# Side-chain changes in a nanobody directed at steroid delta-isomerase

The target is steroid delta-isomerase from Mycobacteriales.

Target sequence: MPSAEEIKKIVESYVDLVANGTPEQVADLYAADATVEDPIGADIRNTRESLIEFYGVIAAMDKVTSELHWSKIAGDTAVFEFTLITEAGGSAFKITPVDIMVFDNDGKIKTMRAVWSAEDLQTL

Starting nanobody, numbered sequentially rather than by an antibody scheme: QVQLQESGGGLVQPGGSLRLSCAASGFTSEPFSDSWVRQAPGEGREWVSYISFDGTKMYYARSVKGRFTIARDNVKNTLYLLMDSLKSDDTAVYYCARVDILEFFGGGTIHWGQGTQVTVSS

Structure prediction before any mutation:
Amino acid sequence: MPSAEEIKKIVESYVDLVANGTPEQVADLYAADATVEDPIGADIRNTRESLIEFYGVIAAMDKVTSELHWSKIAGDTAVFEFTLITEAGGSAFKITPVDIMVFDNDGKIKTMRAVWSAEDLQTL
Amino acid sequence: QVQLQESGGGLVQPGGSLRLSCAASGFTSEPFSDSWVRQAPGEGREWVSYISFDGTKMYYARSVKGRFTIARDNVKNTLYLLMDSLKSDDTAVYYCARVDILEFFGGGTIHWGQGTQVTVSS
């Protein structure tokens, strides 16, 4: 099991890569059998191809910025909040989800659940 | 009704070139992003390339970088994939895809074309 400090660094990497990395780099943080529910209530994404699709849409926006606000780590679990701002076609959108990640013994994300709803989406 | 229609696929020898086209019609919403995705027999989908709405960000999968070029002509509403130095591993059905960014954040789906076959064999 990775240490809390190692998990914290992986969380920091995730937040940076969503905005500044490739969808392949984000998908590489996940275990082969990982599941993603983003937001809670959405269809589960459980293949590498579906993860690359999801993060690829974000990466293809004209500008993406992210900022990690806090994280809490206990055992194999991290809970954290970050802001994602996306810009496309002169429009800007802001969301500040709270993500819940469970890690495997190799430090890969095994499950990810993002807590946010439609009322959390801000048009700037 | 929105539609994406690919063309330009075919049989080509290794080292050859092809240009794929994707005609978009019926789309009225902006902003959007466009991509090319391929699927080889028995394999999952591979995101080959994408281009941002303002055309300033272009991404290529490692397997095609330096050989493929994505381009978009907004006057013709047409997306292109210029494929050079083709290898047998490039054999796949190639799909174009368009994401309406507002629909995506509202729980919408990616719009897909029907696909065009590219076969690279000697």

All structures and binding effects described here are computed rather than measured, and they may be mistaken.

## The CDR3 loop and binder position 50

Introducing p.Leu102Ile/p.Phe104Asn/p.Ile110Leu into the binder decreases its predicted affinity for the target. In the starting design, which serves as the first template, binder Leu102 rests on target Phe93, binder Phe104 on target Phe54 and Val57, and binder Ile110 on target Glu53. The candidate cannot be placed reliably on the target, so its new contacts are unknown. Putting a polar amide where an aromatic ring meets a hydrophobic patch is a plausible cost, but the three changes cannot be separated here. None is retained.

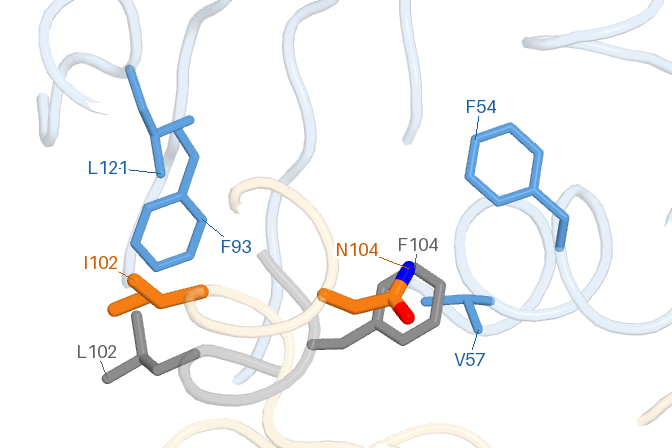
Binder changes p.Phe104Asn/p.Leu102Ile are shown near target Phe54, Val57, Phe93 and Leu121, with old side chains in gray, new ones in orange and target residues in blue. In every panel, a dashed line is a polar contact in that particular model; the text follows the consensus of the predictions, so the two can differ.

Following p.Tyr50Ile, the modelled complex shows improved binding. This CDR2 tyrosine lies against target Pro23, Ala59 and Ala60, whereas the isoleucine sits on Gly56 and Ala60. Glycine and alanine leave little bulk on this face of the target helix, and a compact aliphatic side chain may let the binder settle against it more comfortably. Nearby, binder Trp47 trades target Glu53 for Pro23, while binder Tyr59 and Arg62 reach target Thr22 and Glu24, respectively. The candidate becomes the template.

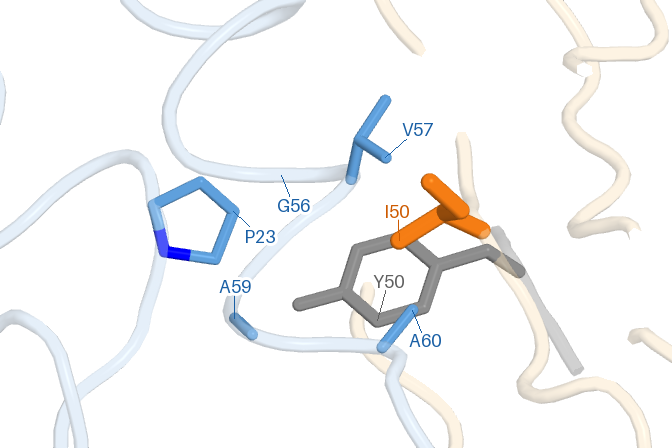
Binder change p.Tyr50Ile is shown with target Pro23, Gly56, Val57, Ala59 and Ala60.

The interaction made by the p.Ile110Trp candidate is predicted to gain strength over that of the template. At this CDR3 position, isoleucine touches target Glu53, and tryptophan keeps that contact while extending to Val57. These target residues lie one helical turn apart, so the broad indole ring probably helps by covering more of the helix surface. The change is carried forward.

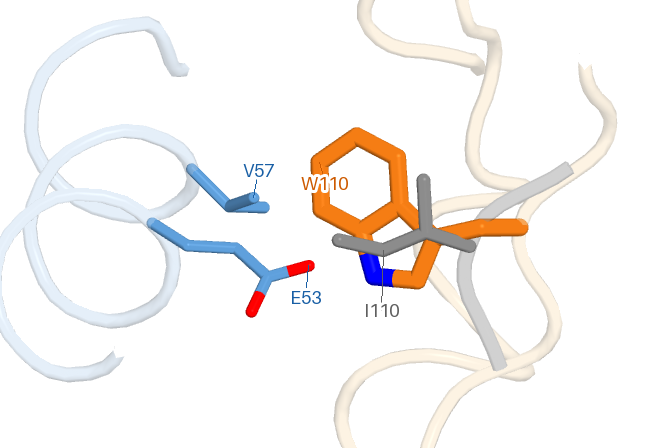
Binder change p.Ile110Trp is shown beside target Glu53 and Val57.

## CDR2 at the end of the target helix

If p.Lys57Arg is introduced into the binder, binding to the target is expected to improve. Lysine and arginine both form hydrogen bonds to the backbone of target Ala59 and Met61 and lie against Asp62, but arginine also rests on Ala60. Its flat, positively charged guanidinium group may suit the carbonyl oxygens exposed where a helix ends. Binder Ser52 also gains a main-chain hydrogen bond with target Ala60 and a contact with Met61, while binder Trp47 returns to target Glu53 and leaves Pro23, Glu24 and Ile52. Arg57 joins the template.

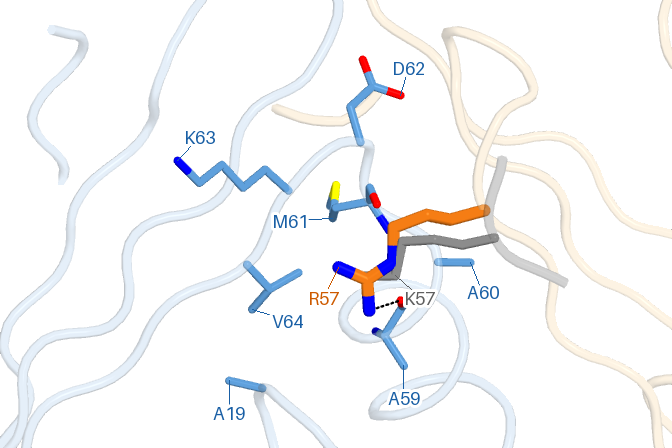
Binder change p.Lys57Arg is shown with target Ala19 and the segment from Ala59 to Val64.

With p.Ser52Ile/p.Arg57Phe/p.Leu102Ile in place, predicted binding is far weaker than for the template. There, binder Ser52 forms hydrogen bonds with target Ala60 and Asp62, binder Arg57 bonds to the target backbone, and binder Leu102 touches target Phe93. No dependable arrangement emerges for the candidate. Both CDR2 replacements lack side-chain hydrogen bond donors, which could account for the loss, although a contribution from binder position 102 cannot be excluded. The template stands.

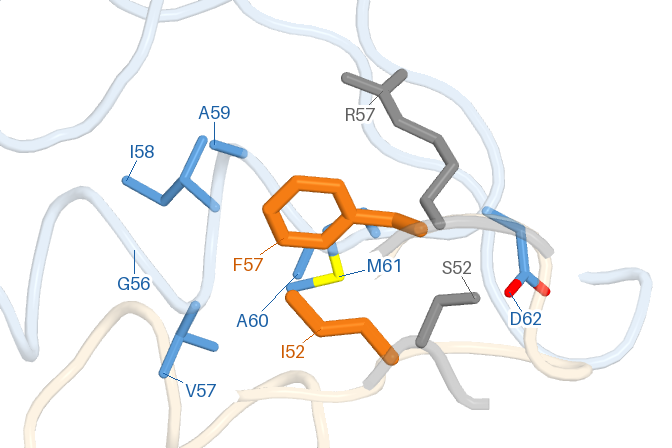
Binder changes p.Arg57Phe/p.Ser52Ile are laid onto the template's pose beside target residues Gly56 to Asp62.

## The hydrophobic face of CDR3 and binder position 57

Introducing p.Phe104Met sharply decreases the binder's computed affinity. The phenylalanine ring meets target Phe54 and Val57, whereas methionine keeps Val57 and exchanges Phe54 for Met61. Among other shifts, binder Pro31 leaves target Phe93, binder Ile50 leaves target Val57, and binder Ser52 loses its main-chain bond with target Ala60. Hydrophobic character alone appears insufficient at position 104, where the rigid shape of a ring and its pairing with an aromatic partner may matter. Phe104 is kept.

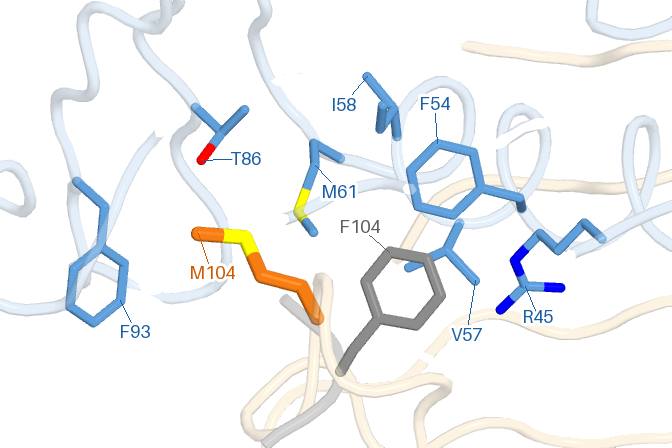
Binder change p.Phe104Met is shown among target Phe54, Val57, Ile58, Met61 and Phe93.

Following p.Ile101Phe, the modelled complex shows severely impaired binding. Isoleucine contacts target Met61 and Phe93, and phenylalanine adds Ala88 to these. Binder Arg57 and Arg62 gain hydrogen bonds, but binder Pro31 and Ile50 again lose their contacts with target Phe93 and Val57, and the main-chain bond from binder Ser52 to target Ala60 disappears. The larger ring may act as a wedge, extending its own reach while unseating other parts of the binder. The change is not adopted.

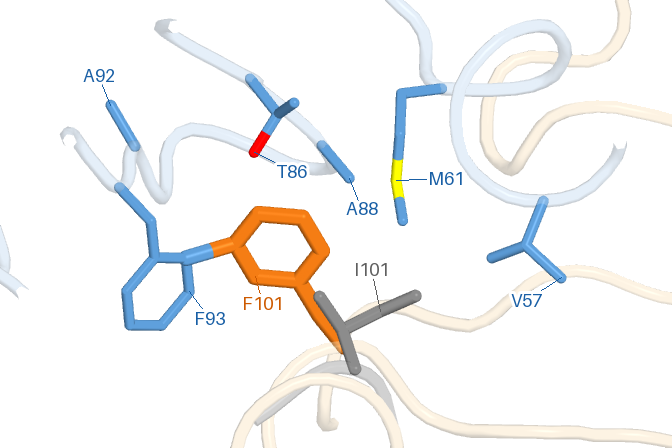
Binder change p.Ile101Phe is shown with target Val57, Met61, Thr86, Ala88 and Phe93.

The interaction made by the p.Arg57Ile candidate is predicted to lose strength against that of the template. Isoleucine still lies on target Ala60 and Asp62 but cannot donate hydrogen bonds to the backbone of Ala59 and Met61. Binder Ser52 also stops packing against target Asp62, while binder Phe104 picks up target Ile58. The result suggests that nonpolar contact does not replace the polar contribution of arginine, which stays in the template.

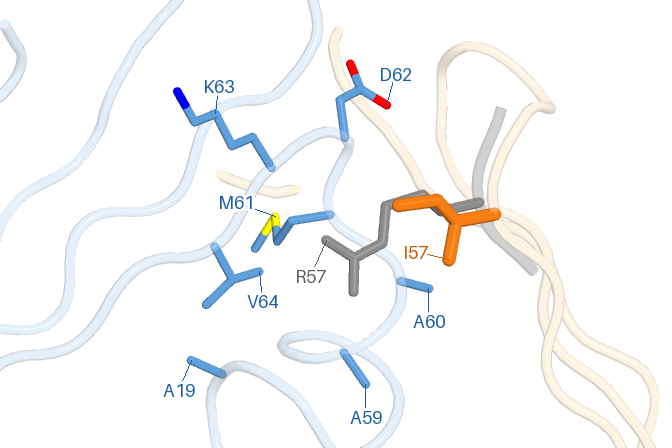
Binder change p.Arg57Ile is shown with target Ala19 and residues Ala59 to Val64.

If p.Phe104Ser is introduced, binding is expected to weaken greatly. The small polar side chain gives up target Phe54 and Val57 and finds no lasting partner. Binder Arg62 gains a salt bridge with target Glu24, but binder Pro31, Ile50 and Ser52 suffer the same losses as with methionine at position 104. Together, these two single changes suggest that the ring both covers a hydrophobic patch and helps to seat the other loops. The template is unchanged.

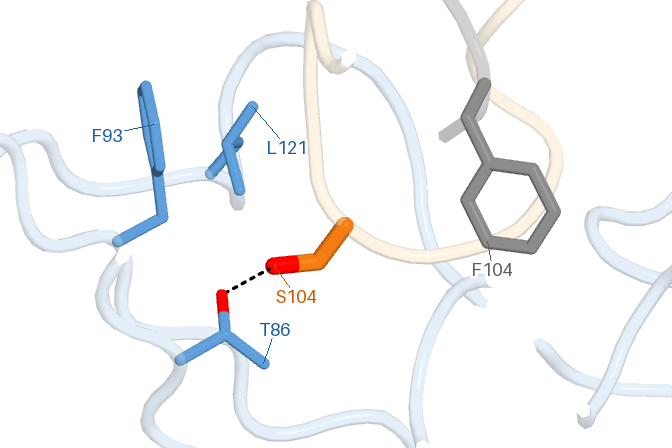
Binder change p.Phe104Ser is shown near target Thr86, Phe93 and Leu121, with the template binder laid onto the candidate's pose.

## CDR2 around target Asp62 and the neighbouring CDR3 contacts

With p.Ile50Leu/p.Ser52Met/p.Arg57Lys in place, computed binding is much weaker than for the template. In the template, binder Ile50 covers target Gly56, Val57 and Ala60, while binder Ser52 and Arg57 hold the target segment from Ala59 to Asp62. The candidate's position is too uncertain for contacts to be assigned. Lysine has already proved less favorable than arginine in the predictions, and methionine replaces a small hydroxyl-bearing side chain with a long nonpolar one, but the share of each change is unknown. All three are discarded.

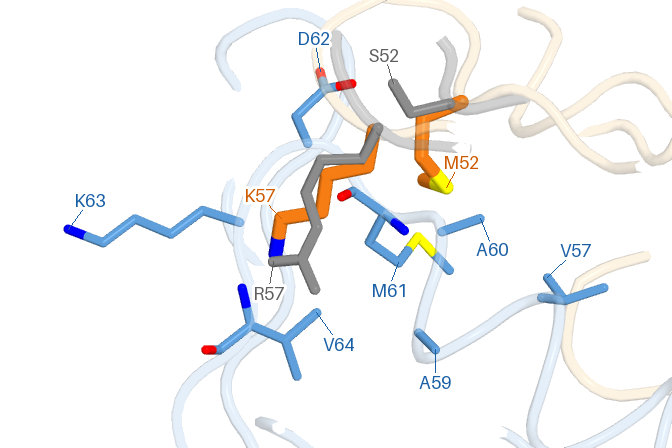
Binder changes p.Arg57Lys/p.Ser52Met are laid onto the template's pose near target Val57 and residues Ala59 to Val64.

Introducing p.Ile51Glu/p.Ser52Ile/p.Phe105Leu greatly decreases predicted affinity. Binder Ile51 only grazes target Ala60, and the glutamate makes no stable contact. Isoleucine at binder position 52 touches target Ala60, Met61 and Ala88 but lacks the serine's hydrogen bonds, and binder Phe53 and Asp54 lose their backbone bonds to target Asp62. In CDR3, the packing of Phe105 against target Met61 and Thr86 gives way to glancing contacts by leucine. Disruption of the network around target Asp62 is a likely contributor, though it is not isolated here. The template is retained.

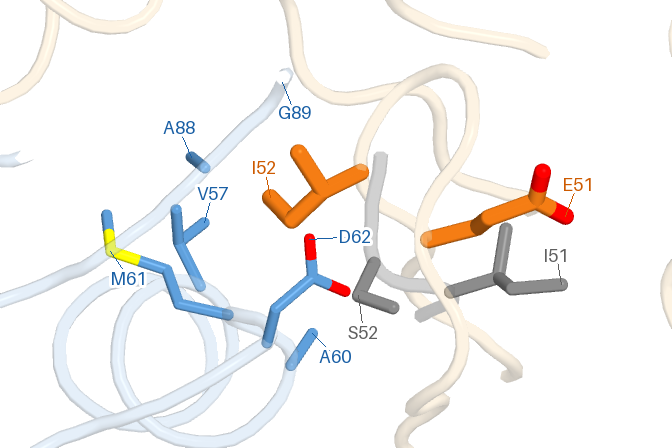
Binder changes p.Ser52Ile/p.Ile51Glu are shown with target Ala60, Met61, Asp62, Ala88 and Gly89.

Following p.Ser52Val alone, the complex is predicted to show severely impaired binding. Serine nestles against target Met61 and Asp62 and forms hydrogen bonds with Asp62 and the Ala60 backbone, whereas the valine candidate has no trustworthy placement. Valine removes the hydroxyl and adds a branch close to the main chain, and either could be harmful in a tight polar site. This reading also fits the candidates carrying isoleucine or methionine here. Binder Ser52 is kept.

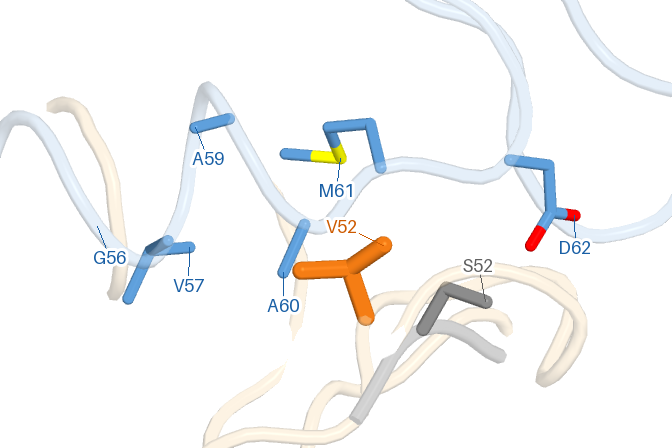
Binder change p.Ser52Val is laid onto the template's pose beside target Gly56, Val57 and residues Ala59 to Asp62.

The interaction made by the p.Asp54Thr/p.Ile101Val/p.Phe105Tyr candidate gains predicted strength over that of the template. Binder Asp54 holds a negative charge close to target Asp62; threonine removes that charge, keeps the backbone bond and adds a side-chain hydrogen bond to the same residue. Binder Val101 retains target Met61 and Phe93 and adds Ala88, the same partners that phenylalanine reaches, but with far less bulk. Binder Tyr105 leaves target Met61, forms a hydrogen bond to Thr86 and rests on Thr86 and Trp116. Elsewhere, binder Leu102 gains target Leu121, and binder Phe53 loses its backbone bond to target Asp62. Relief of repulsion and the new polar contacts are plausible causes, but no single change can be credited. All three enter the template.

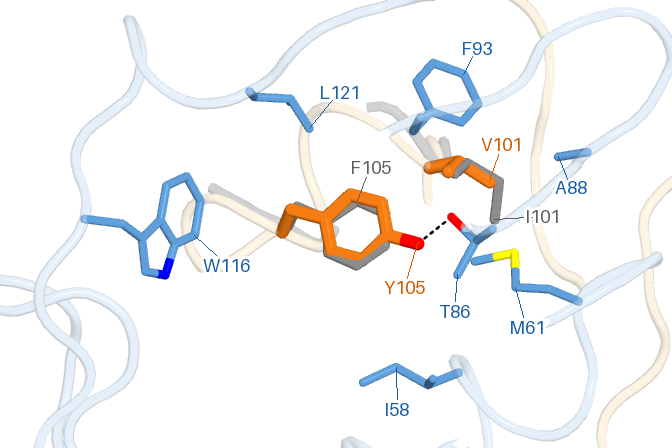
Binder changes p.Phe105Tyr/p.Ile101Val are shown with target Met61, Thr86, Ala88, Phe93, Trp116 and Leu121.

## CDR1 and the adjoining CDR2 surface

If p.Ser33Val is introduced into CDR1, binding is expected to weaken. Serine only brushes target Val57, whereas valine packs against Val57 and Met61. Binder Tyr105 meanwhile exchanges target Trp116 for Phe93. The added hydrophobic contact would ordinarily seem helpful, so the contacts do not clearly explain this result. Binder Ser33 stays.

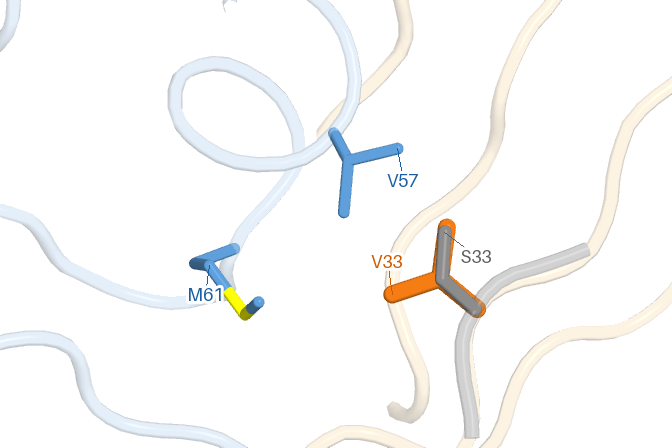
Binder change p.Ser33Val is shown beside target Val57 and Met61.

With p.Phe53His in place, predicted binding is about the same as for the template. Both rings lie against target Ala88 and Gly89, which suggests that this CDR2 position accepts a smaller, more polar flat side chain. The template keeps phenylalanine.

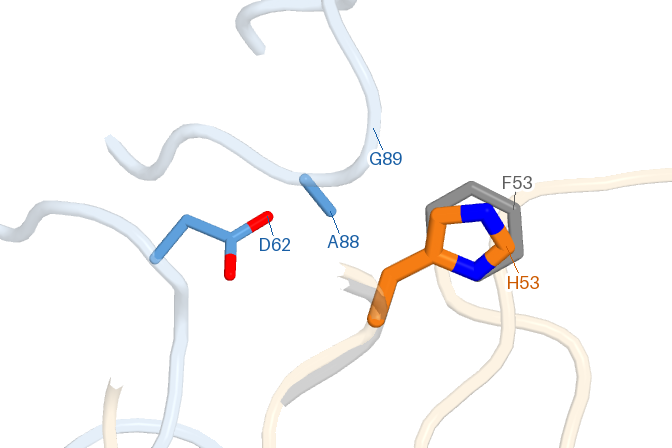
Binder change p.Phe53His is shown with target Asp62, Ala88 and Gly89.

Introducing p.Ser29Asp/p.Ile50Tyr/p.Met58Lys sharply decreases computed affinity. Binder position 29 has no persistent target contact before or after the change, and position 58 loses only a faint touch on target Ala60. The restored binder Tyr50 keeps target Gly56 and Ala60 and reaches Pro23 and Ala59, but gives up Val57. Binder Pro31, Phe53 and Arg57 also lose target Phe93, Ala88 and Ala60, respectively. A cost from the bulky tyrosine would agree with the earlier single change at position 50, although the two new charges may contribute as well. The candidate is set aside.

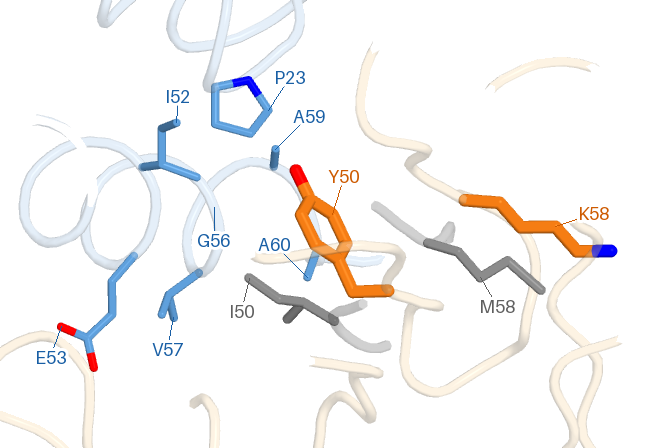
Binder changes p.Ile50Tyr/p.Met58Lys are shown with target Pro23, Gly56, Val57, Ala59 and Ala60.

## The interface as a whole

The best design overall carries p.Tyr50Ile/p.Asp54Thr/p.Lys57Arg/p.Ile101Val/p.Phe105Tyr/p.Ile110Trp and is predicted to bind far more strongly than the starting nanobody, with a confidently modelled interface.

Final sequence: QVQLQESGGGLVQPGGSLRLSCAASGFTSEPFSDSWVRQAPGEGREWVSIISFTGTRMYYARSVKGRFTIARDNVKNTLYLLMDSLKSDDTAVYYCARVDVLEFYGGGTWHWGQGTQVTVSS

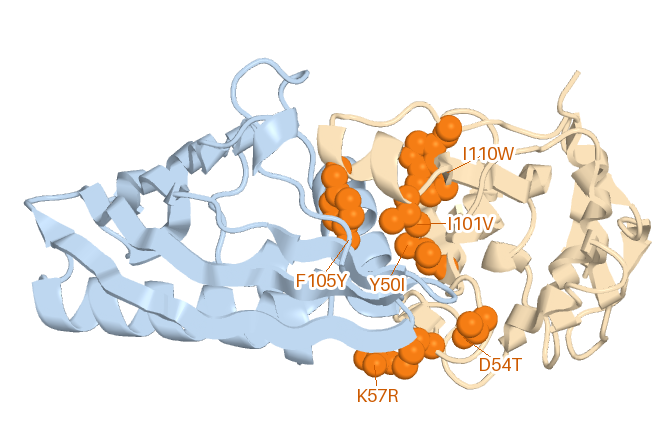
The whole final complex is shown with the target in pale blue, the binder in pale orange and the side chains that differ from the start as orange spheres.

The predictions favor a polar CDR2 grip around target Asp62. Binder Ser52 appears central, since every candidate that replaces it fares much worse, and in the final design binder Thr54 and Thr56 also form hydrogen bonds to this aspartate. Arginine is preferred over lysine or isoleucine at binder position 57, although in the final model it packs along target Ala60 to Asp62 without its earlier backbone bonds. Binder position 53 accepts either phenylalanine or histidine.

Along the target helix, the predictions favor a compact isoleucine at binder position 50, phenylalanine at 104 against target Phe54 and Val57, and a broad tryptophan at 110 across target Glu53 and Val57. Toward target Thr86, Ala88 and Phe93, the favored design has modest aliphatic side chains at binder positions 101 and 102 and tyrosine at 105, with the caveat that binder Thr54, Val101 and Tyr105 are supported only as a group. At the rim, binder Tyr59 forms a hydrogen bond to target Glu24 and binder Arg62 a salt bridge with target Asp28, though neither position is varied.

The predictions disfavor larger nonpolar side chains at binder position 52, loss of the ring at 104, added bulk at 33, 50 or 101, and possibly a negative charge next to target Asp62. Extra contact at one position appears to help only when the rest of the interface can accommodate it.